# Nanobody side chains at the surface of a RuvC-like resolvase

The surface this nanobody covers on its target, a RuvC-like resolvase, is mostly the face of a helix and the loop leading into it, with nonpolar side chains exposed among polar ones. All structures and effects described here come from structure prediction, so real binding may differ.

Target sequence: MVHRRILAIDPGNIESAWVVLDADTRRPLAFAKERNEHLLDIISGTDDGPPADHYAIEMVASYGMPVGAEVFETCVWIGRFQQTIDHWSPSAPCDLVKRQPVRLHHCHSTKAKDSNVTQALVDRFAPGQPNKGKGTKAEPGWFHGFRADVWQAYALGVYIADTTSEETTRP

Starting nanobody: QLQLVESGGGLVQAGGSMRLSCAASGSISKDLMGWHRQAPGKQRELVAAILLEIIYYDDSVKGRFTISRDNTKNTVYLQMNSLKVEDTAVYYCARYTFTPDGVDEYWGQGTQVTVSS

Modelled complex:
Amino acid sequence: MVHRRILAIDPGNIESAWVVLDADTRRPLAFAKERNEHLLDIISGTDDGPPADHYAIEMVASYGMPVGAEVFETCVWIGRFQQTIDHWSPSAPCDLVKRQPVRLHHCHSTKAKDSNVTQALVDRFAPGQPNKGKGTKAEPGWFHGFRADVWQAYALGVYIADTTSEETTRP
Amino acid sequence: QLQLVESGGGLVQAGGSMRLSCAASGSISKDLMGWHRQAPGKQRELVAAILLEIIYYDDSVKGRFTISRDNTKNTVYLQMNSLKVEDTAVYYCARYTFTPDGVDEYWGQGTQVTVSS
């Protein structure tokens, strides 16, 4: 059985967070925050094929102003990820998505903070589960193992799934 | 096959202005484009760069230099204002094409900018 999968990336200048999720169920399948070089390897895939059918990367918003060196380095990595996706998965969509539409989608506010987005995800996918939906070691929850910017990568992946859902893909 | 041709350099008095152009042989819309300079006896240094909508300037040129791009002409510009003698250098256009294993670099031949006091 072939499941449509989304790989979403919250990029940084040294490490990036990423999540592969099932586009239909939104279930996180694989995720980490790790060195950007290792994420290039993940994008390159395995003998079983590419990691996803649809890619999304959070794009920096400059608001018309030049950026500092660290932010520019992050943009260089966004370009490297995009080109690696294009090389290994040339027919797969790769969306560059700014932060504000994602926040608006999950929280109905462009002024939402990361903590608000995290809580919205917990309310939706893991209501009543302890530890922000992570569950326990004995009874792992929907978000078991989530940490740091993995939440933001997941929020982006869910945004893509919700906006390209069965209703948005009809002929 | 990927070629970059710089133009627009020359001699200018301090306080003056000059615009450099870099024509590329193919599309640059998704590439990292940059201007570097190398003064005599010094290392080549990045002056300004553009990737998509994102722009970077070295601190020594902020407020005086402006990088821009015309994707329909595959050309990158460097507008240099309030020029100083210290800006005297050979200016190089660079194009960086990302690959899965790294970065391919393409360099122009350079154009001399000389700022006289």
């Amino acid at each position: 059985m072939v499941h449509r999968r989304i790989l979403a990336i919250d990029p940084g200048n040294i490490e990036s967070a990423w999540v592969v999720l099932d586009a239909d169920t939104r279930r996180p399948l694989a995720f980490a925050k790790e060195r950007n070089e290792h994420l290039l390897d993940i994008i390159s895939g395995t003998d079983d094929g590419p990691p996803a059918d649809h890619y999304a990367i959070e794009m920096v918003a400059s608001y018309g102003m030049p950026v500092g060196a660290e932010v520019f380095e992050t943009c260089v990595w966004i370009g490297r990820f995009q080109q690696t996706i294009d090389h290994w998965s040339p027919s797969a969509p790769c969306d560059l998505v700014k932060r504000q539409p994602v926040r608006l989608h999950h929280c109905h506010s462009t002024k939402a903070k990361d903590s608000n987005v995290t809580q919205a995800l917990v309310d939706r996918f893991a209501p009543g589960q302890p530890n922000k939906g992570k569950g326990t070691k004995a009874e792992p929850g929907w978000f078991h193992g989530f940490r740091a910017d993995v939440w933001q990568a997941y929020a982006l992946g869910v945004y893509i799934a919700d906006t390209t859902s069965e209703e948005t893909t009809r002929p | 096959q990927l070629q970059l041709v710089e133009s627009g350099g020359g001699l200018v008095q301090a306080g003056g202005s000059m615009r450099l152009s870099c024509a590329a042989s193919g599309s640059i819309s998704k590439d990292l484009m940059g201007w570097h300079r190398q003064a005599p006896g010094k290392q080549r240094e990045l002056v300004a760069a553009i990737l998509l909508e994102i722009i970077y300037y070295d601190d020594s040129v902020k407020g005086r230099f402006t990088i821009s791009r015309d994707n329909t002409k595959n050309t990158v510009y460097l507008q240099m204002n309030s020029l100083k003698v210290e800006d005297t250098a050979v200016y190089y256009c660079a194009r960086y094409t990302f690959t899965p294993d790294g970065v391919d670099e393409y360099w122009g031949q350079g154009t001399q900018v000389t700022v006289s006091s």

Residues are numbered sequentially along each chain, without an antibody numbering scheme. Each mutant is compared with the incumbent, the best design up to that point.

## The helix face and its polar surroundings

Phe98Gln, in the nanobody's CDR3, is predicted to diminish binding. The phenylalanine lies against Val76, Gly79, Arg80 and Gln83 of the target helix, whereas the glutamine mutant cannot be placed reliably. A glycine leaves a hollow in a helix surface, which a flat ring probably covers better than a flexible amide. Phe98 stays.

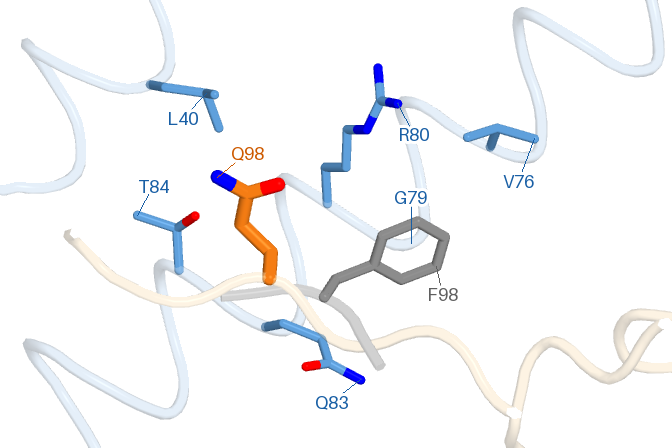
Phe98Gln, with the old side chain in gray, the new one in orange, and target residues including Val76, Gly79, Arg80 and Gln83 in blue. The close-ups each come from a single predicted structure, whose polar contacts are dashed; some don't hold up in repeat predictions, and the text doesn't count them.

The Phe98Met swap is also predicted to destabilize the complex. Methionine keeps the position nonpolar, yet no dependable binding mode replaces the ring's fit against the helix. This suggests that shape and rigidity matter here along with hydrophobicity.

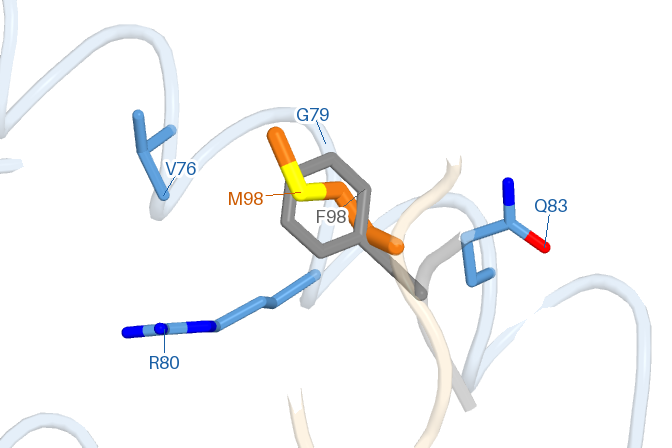
Phe98Met beside target Val76, Gly79, Arg80 and Gln83.

In CDR2, Glu53Phe is expected to diminish binding. The glutamate forms a salt bridge with target Lys98, which an uncharged ring cannot maintain, and the mutant's position on the target is uncertain. The lost charge pair is a plausible cause, and Glu53 is kept.

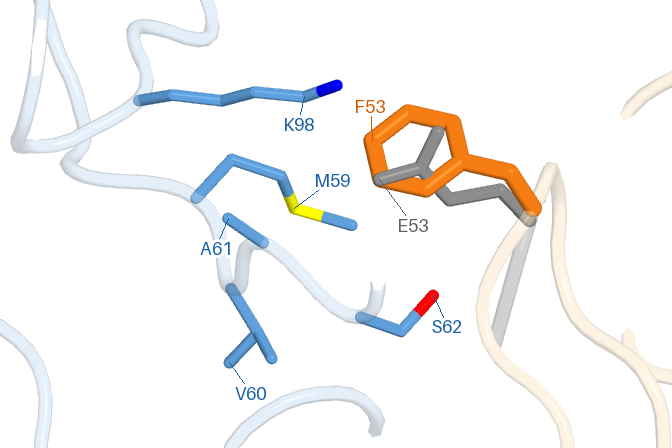
Glu53Phe near target Met59, Val60, Ser62 and Lys98.

Predicted binding also diminishes with Lys30Ser, in CDR1. The lysine only grazes target Gln83, but with serine the nanobody has no well-defined placement. So slight a contact does not explain the result.

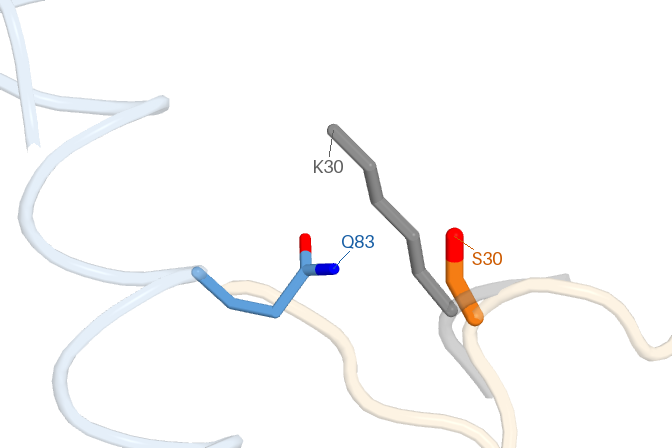
Lys30Ser beside target Gln83.

Phe98Asp is predicted to destabilize the complex, leaving the starting design as the incumbent. Aspartate could in principle pair with target Arg80, but no trustworthy arrangement emerges. The swap removes the ring from target Val76 and Gly79 and offers a short, charged group that is probably costly to bury there.

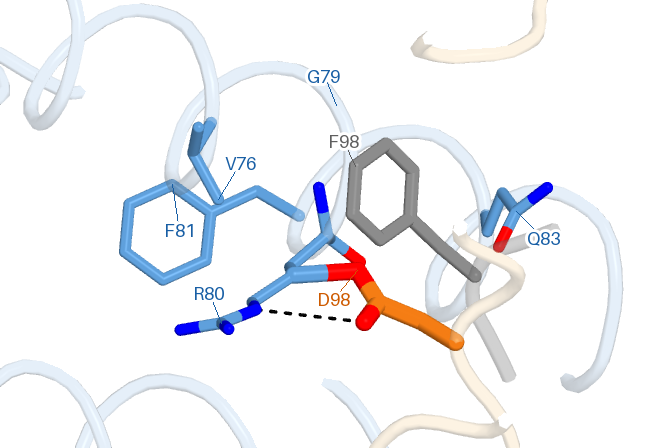
Phe98Asp with target Val76, Gly79, Arg80, Phe81 and Gln83.

## Along the helix, from Phe72 to Trp88

Pro100Leu, in CDR3, is predicted to boost binding. Proline rests against target His87 and Trp88, while leucine rests against Thr84 and His87. The longer nonpolar side chain may fit this end of the helix better, and removing proline may also let the loop backbone adjust. This mutant becomes the incumbent.

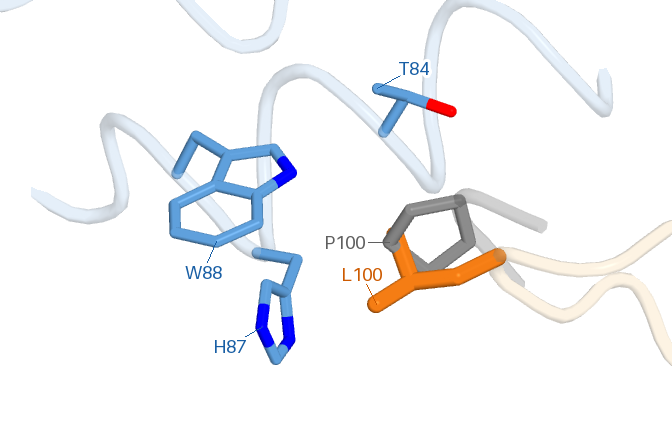
Pro100Leu beside target Thr84, His87 and Trp88.

The CDR1 swap Leu32Tyr is predicted to stabilize the complex. Its packing partner on the target changes from Phe72 to Val76, one helical turn along. The larger ring plausibly covers nonpolar surface that leucine reaches less well. Tyr32 is carried forward with Leu100.

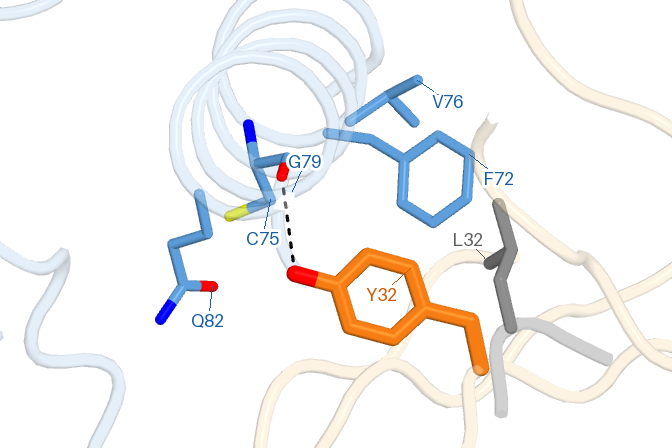
Leu32Tyr with target Phe72, Cys75, Val76, Gly79 and Gln82.

On this new incumbent, Phe98Thr is predicted to diminish binding sharply. The ring still spans target Val76, Gly79, Arg80 and Gln83 before the swap, and afterward the docking is unresolved. Threonine is probably too short to cover that patch, and the retained swaps do not appear to make the ring dispensable.

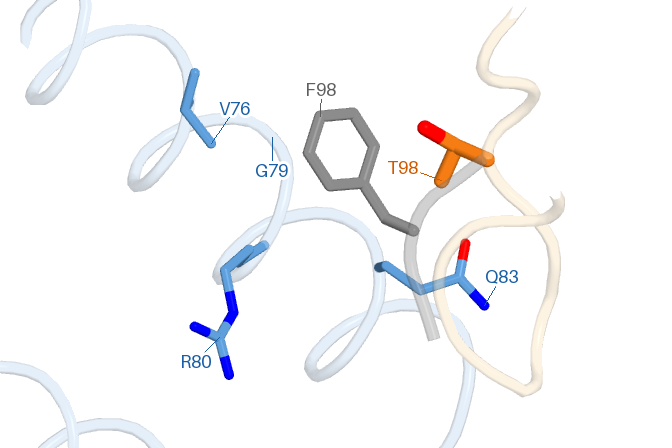
Phe98Thr, laid onto the earlier design's pose, with target Val76, Gly79, Arg80 and Gln83.

## CDR2 and the patch around target Met59 and Cys75

Leu52Tyr is expected to boost binding. In the incumbent, the leucine only brushes target Met59 and Leu96. Tyrosine packs against both, as well as Cys75, and forms a hydrogen bond with target Gln82. A ring tipped with a hydroxyl seems well suited to a nonpolar patch with a polar rim. Although the nanobody's Val103 loses its contact with target Arg80, Tyr52 joins the incumbent.

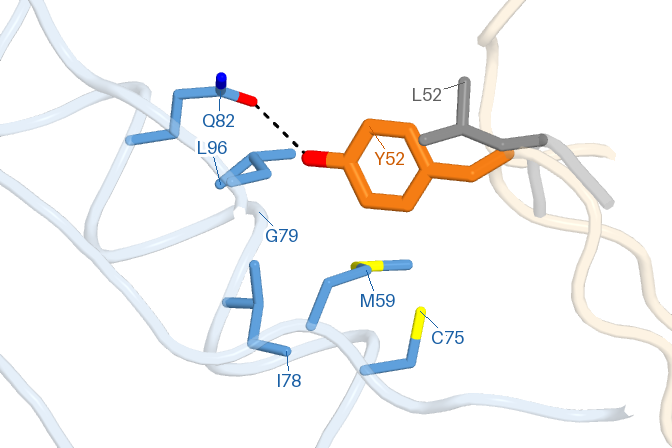
Leu52Tyr among target Met59, Cys75, Gln82 and Leu96.

At the neighboring position, Leu51Tyr is predicted to destabilize the complex severely. Leucine sits against target Phe72, Cys75 and Val76, and the tyrosine mutant finds no convincing fit. This central, nonpolar site may lack both room for the ring and a partner for its hydroxyl.

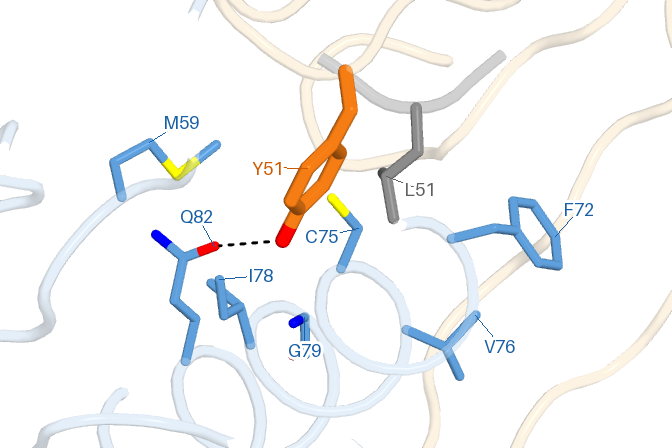
Leu51Tyr with target residues including Met59, Phe72, Cys75 and Val76.

With Ile54Gln, binding is predicted to diminish greatly. Isoleucine bridges the target's loop (Met59, Val60 and Val67) and its helix (Phe72 and Cys75), while glutamine leaves the binding geometry in doubt. An amide would probably give up hydrogen bonds to water and recover little in this hydrophobic cluster, so Ile54 looks the better match and stays.

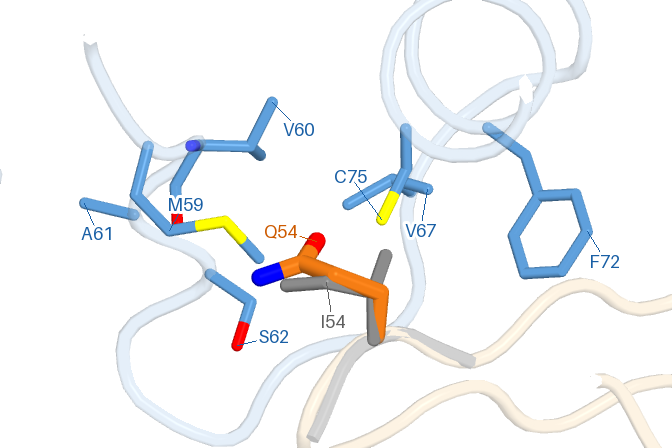
Ile54Gln, superimposed on the earlier design's pose, with target Met59, Val60, Val67, Phe72 and Cys75.

## The helix from Ala69 to Gln83

Phe98Asn is predicted to destabilize the complex strongly. The ring's packing around target Gly79 gives way to a complex that cannot be modelled with confidence. Like glutamine, methionine, aspartate and threonine, asparagine lacks a broad aromatic face, which is the likeliest common explanation.

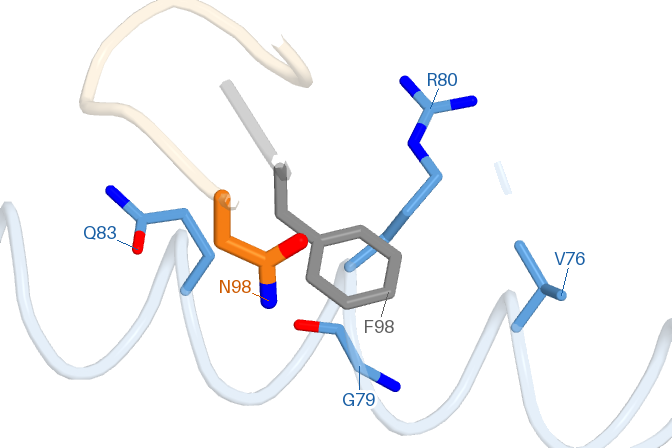
Phe98Asn, laid onto the earlier design's pose, beside target Val76, Gly79, Arg80 and Gln83.

The Leu51Phe mutant is expected to have greatly diminished binding. Phenylalanine keeps leucine's contacts with target Phe72 and Cys75, loses Val76, and reaches Met59, Ile78 and Gly79. Meanwhile the nanobody's Tyr52 no longer packs against target Cys75. The ring may crowd its neighbor, so touching more of the target need not mean fitting it better. The result also suggests that the hydroxyl alone does not account for Leu51Tyr.

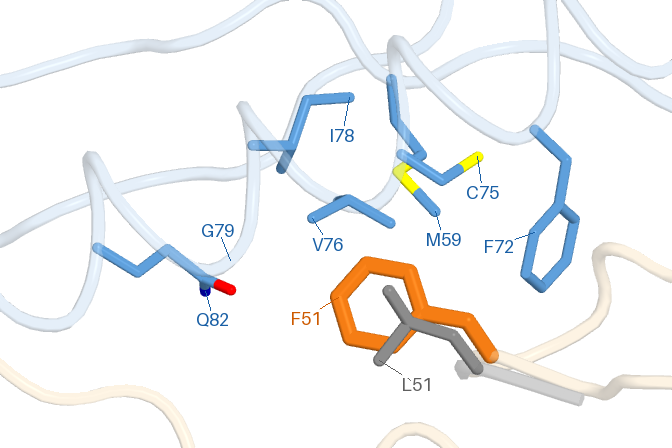
Leu51Phe among target Met59, Phe72, Cys75, Val76, Ile78 and Gly79.

In CDR3, Gly102Trp is predicted to destabilize the complex by a wide margin. Glycine makes only glancing contact with target Arg80, and the tryptophan mutant has no reliable orientation. That contact says little about the cause, though the loop may need glycine's flexibility or lack space for an indole.

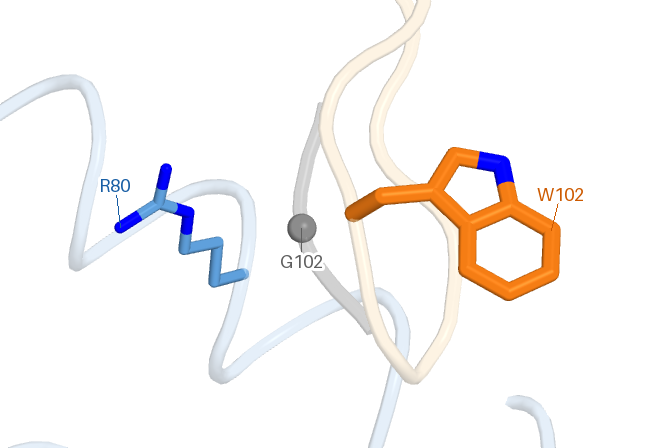
Gly102Trp beside target Arg80.

Binding is predicted to diminish steeply with Tyr56Lys, in CDR2. Tyrosine lies over target Gly68, Ala69 and Phe72, where the loop enters the helix, and with lysine the placement becomes uncertain. A flexible, charged chain is probably a poor substitute for a ring on this nonpolar surface.

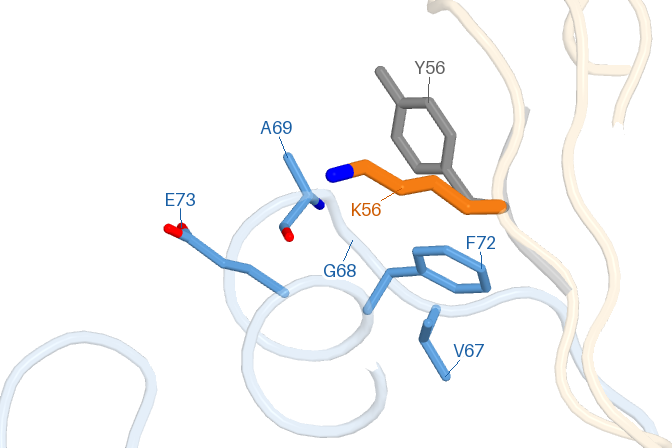
Tyr56Lys, overlaid on the earlier design's pose, with target Val67, Gly68, Ala69, Phe72 and Glu73.

Leu51Ile is predicted to destabilize the complex, though less than the aromatic swaps at this position. Where leucine packs against target Phe72, Cys75 and Val76, isoleucine just skims Cys75. The nanobody's Tyr32 gains packing against target Cys75 and hydrogen bonds to the backbone of Cys75 and Gly79, but leaves Phe72. Its Tyr52 loses both the Cys75 contact and the hydrogen bond to target Gln82. Moving the side chain's branch point apparently costs more than the new bonds repay, and the incumbent stands.

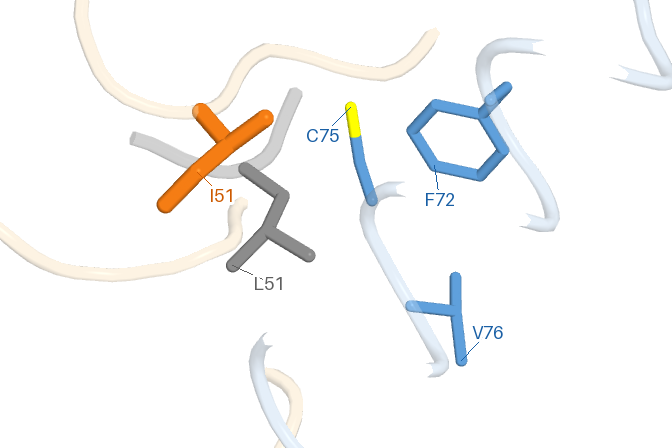
Leu51Ile with target Phe72, Cys75 and Val76.

## The whole interface

The best design combines Leu32Tyr, Leu52Tyr and Pro100Leu. Together these swaps are predicted to boost binding greatly over the start, and the interface is modelled with confidence.

Final nanobody: QLQLVESGGGLVQAGGSMRLSCAASGSISKDYMGWHRQAPGKQRELVAAILYEIIYYDDSVKGRFTISRDNTKNTVYLQMNSLKVEDTAVYYCARYTFTLDGVDEYWGQGTQVTVSS

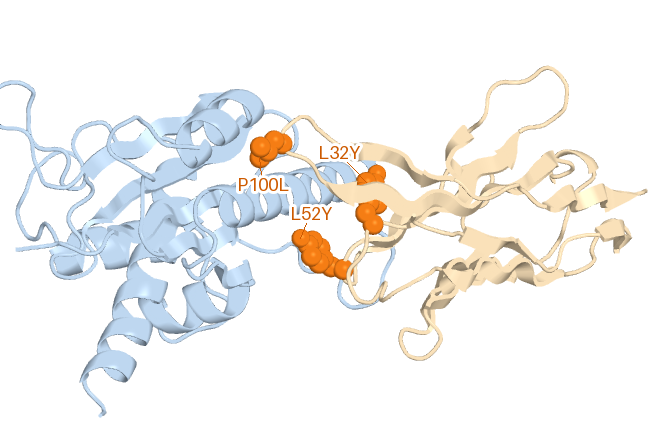
The final complex, with the target in pale blue, the nanobody in pale orange, and the side chains that differ from the start as orange spheres.

The predictions favor a hydrophobic core around target Phe72 and Cys75. The nanobody supplies it with Ala49, leucine at 51, a branched nonpolar side chain at 54 and an aromatic ring at 56. Tyrosine at 32 adds to this core, touching both target Phe72 and Val76 in the final complex, and tyrosine at 52 combines packing with a hydrogen bond to target Gln82. Along the target's loop, the nanobody's Ile55 makes a backbone-to-backbone hydrogen bond with Val67, and its Tyr57 rests on Pro66.

In CDR3, the predictions favor phenylalanine at 98, over target Gly79, and leucine at 100, which ends up against target Thr84, His87 and Trp88. They also favor the nanobody's Lys30 over serine and Glu53 over phenylalanine, although neither is among the main contacts of the final interface. The changes they disfavor are loss of the ring at 98, polar or charged replacements at 54 and 56, an aromatic or beta-branched side chain at 51, and tryptophan's bulk at 102.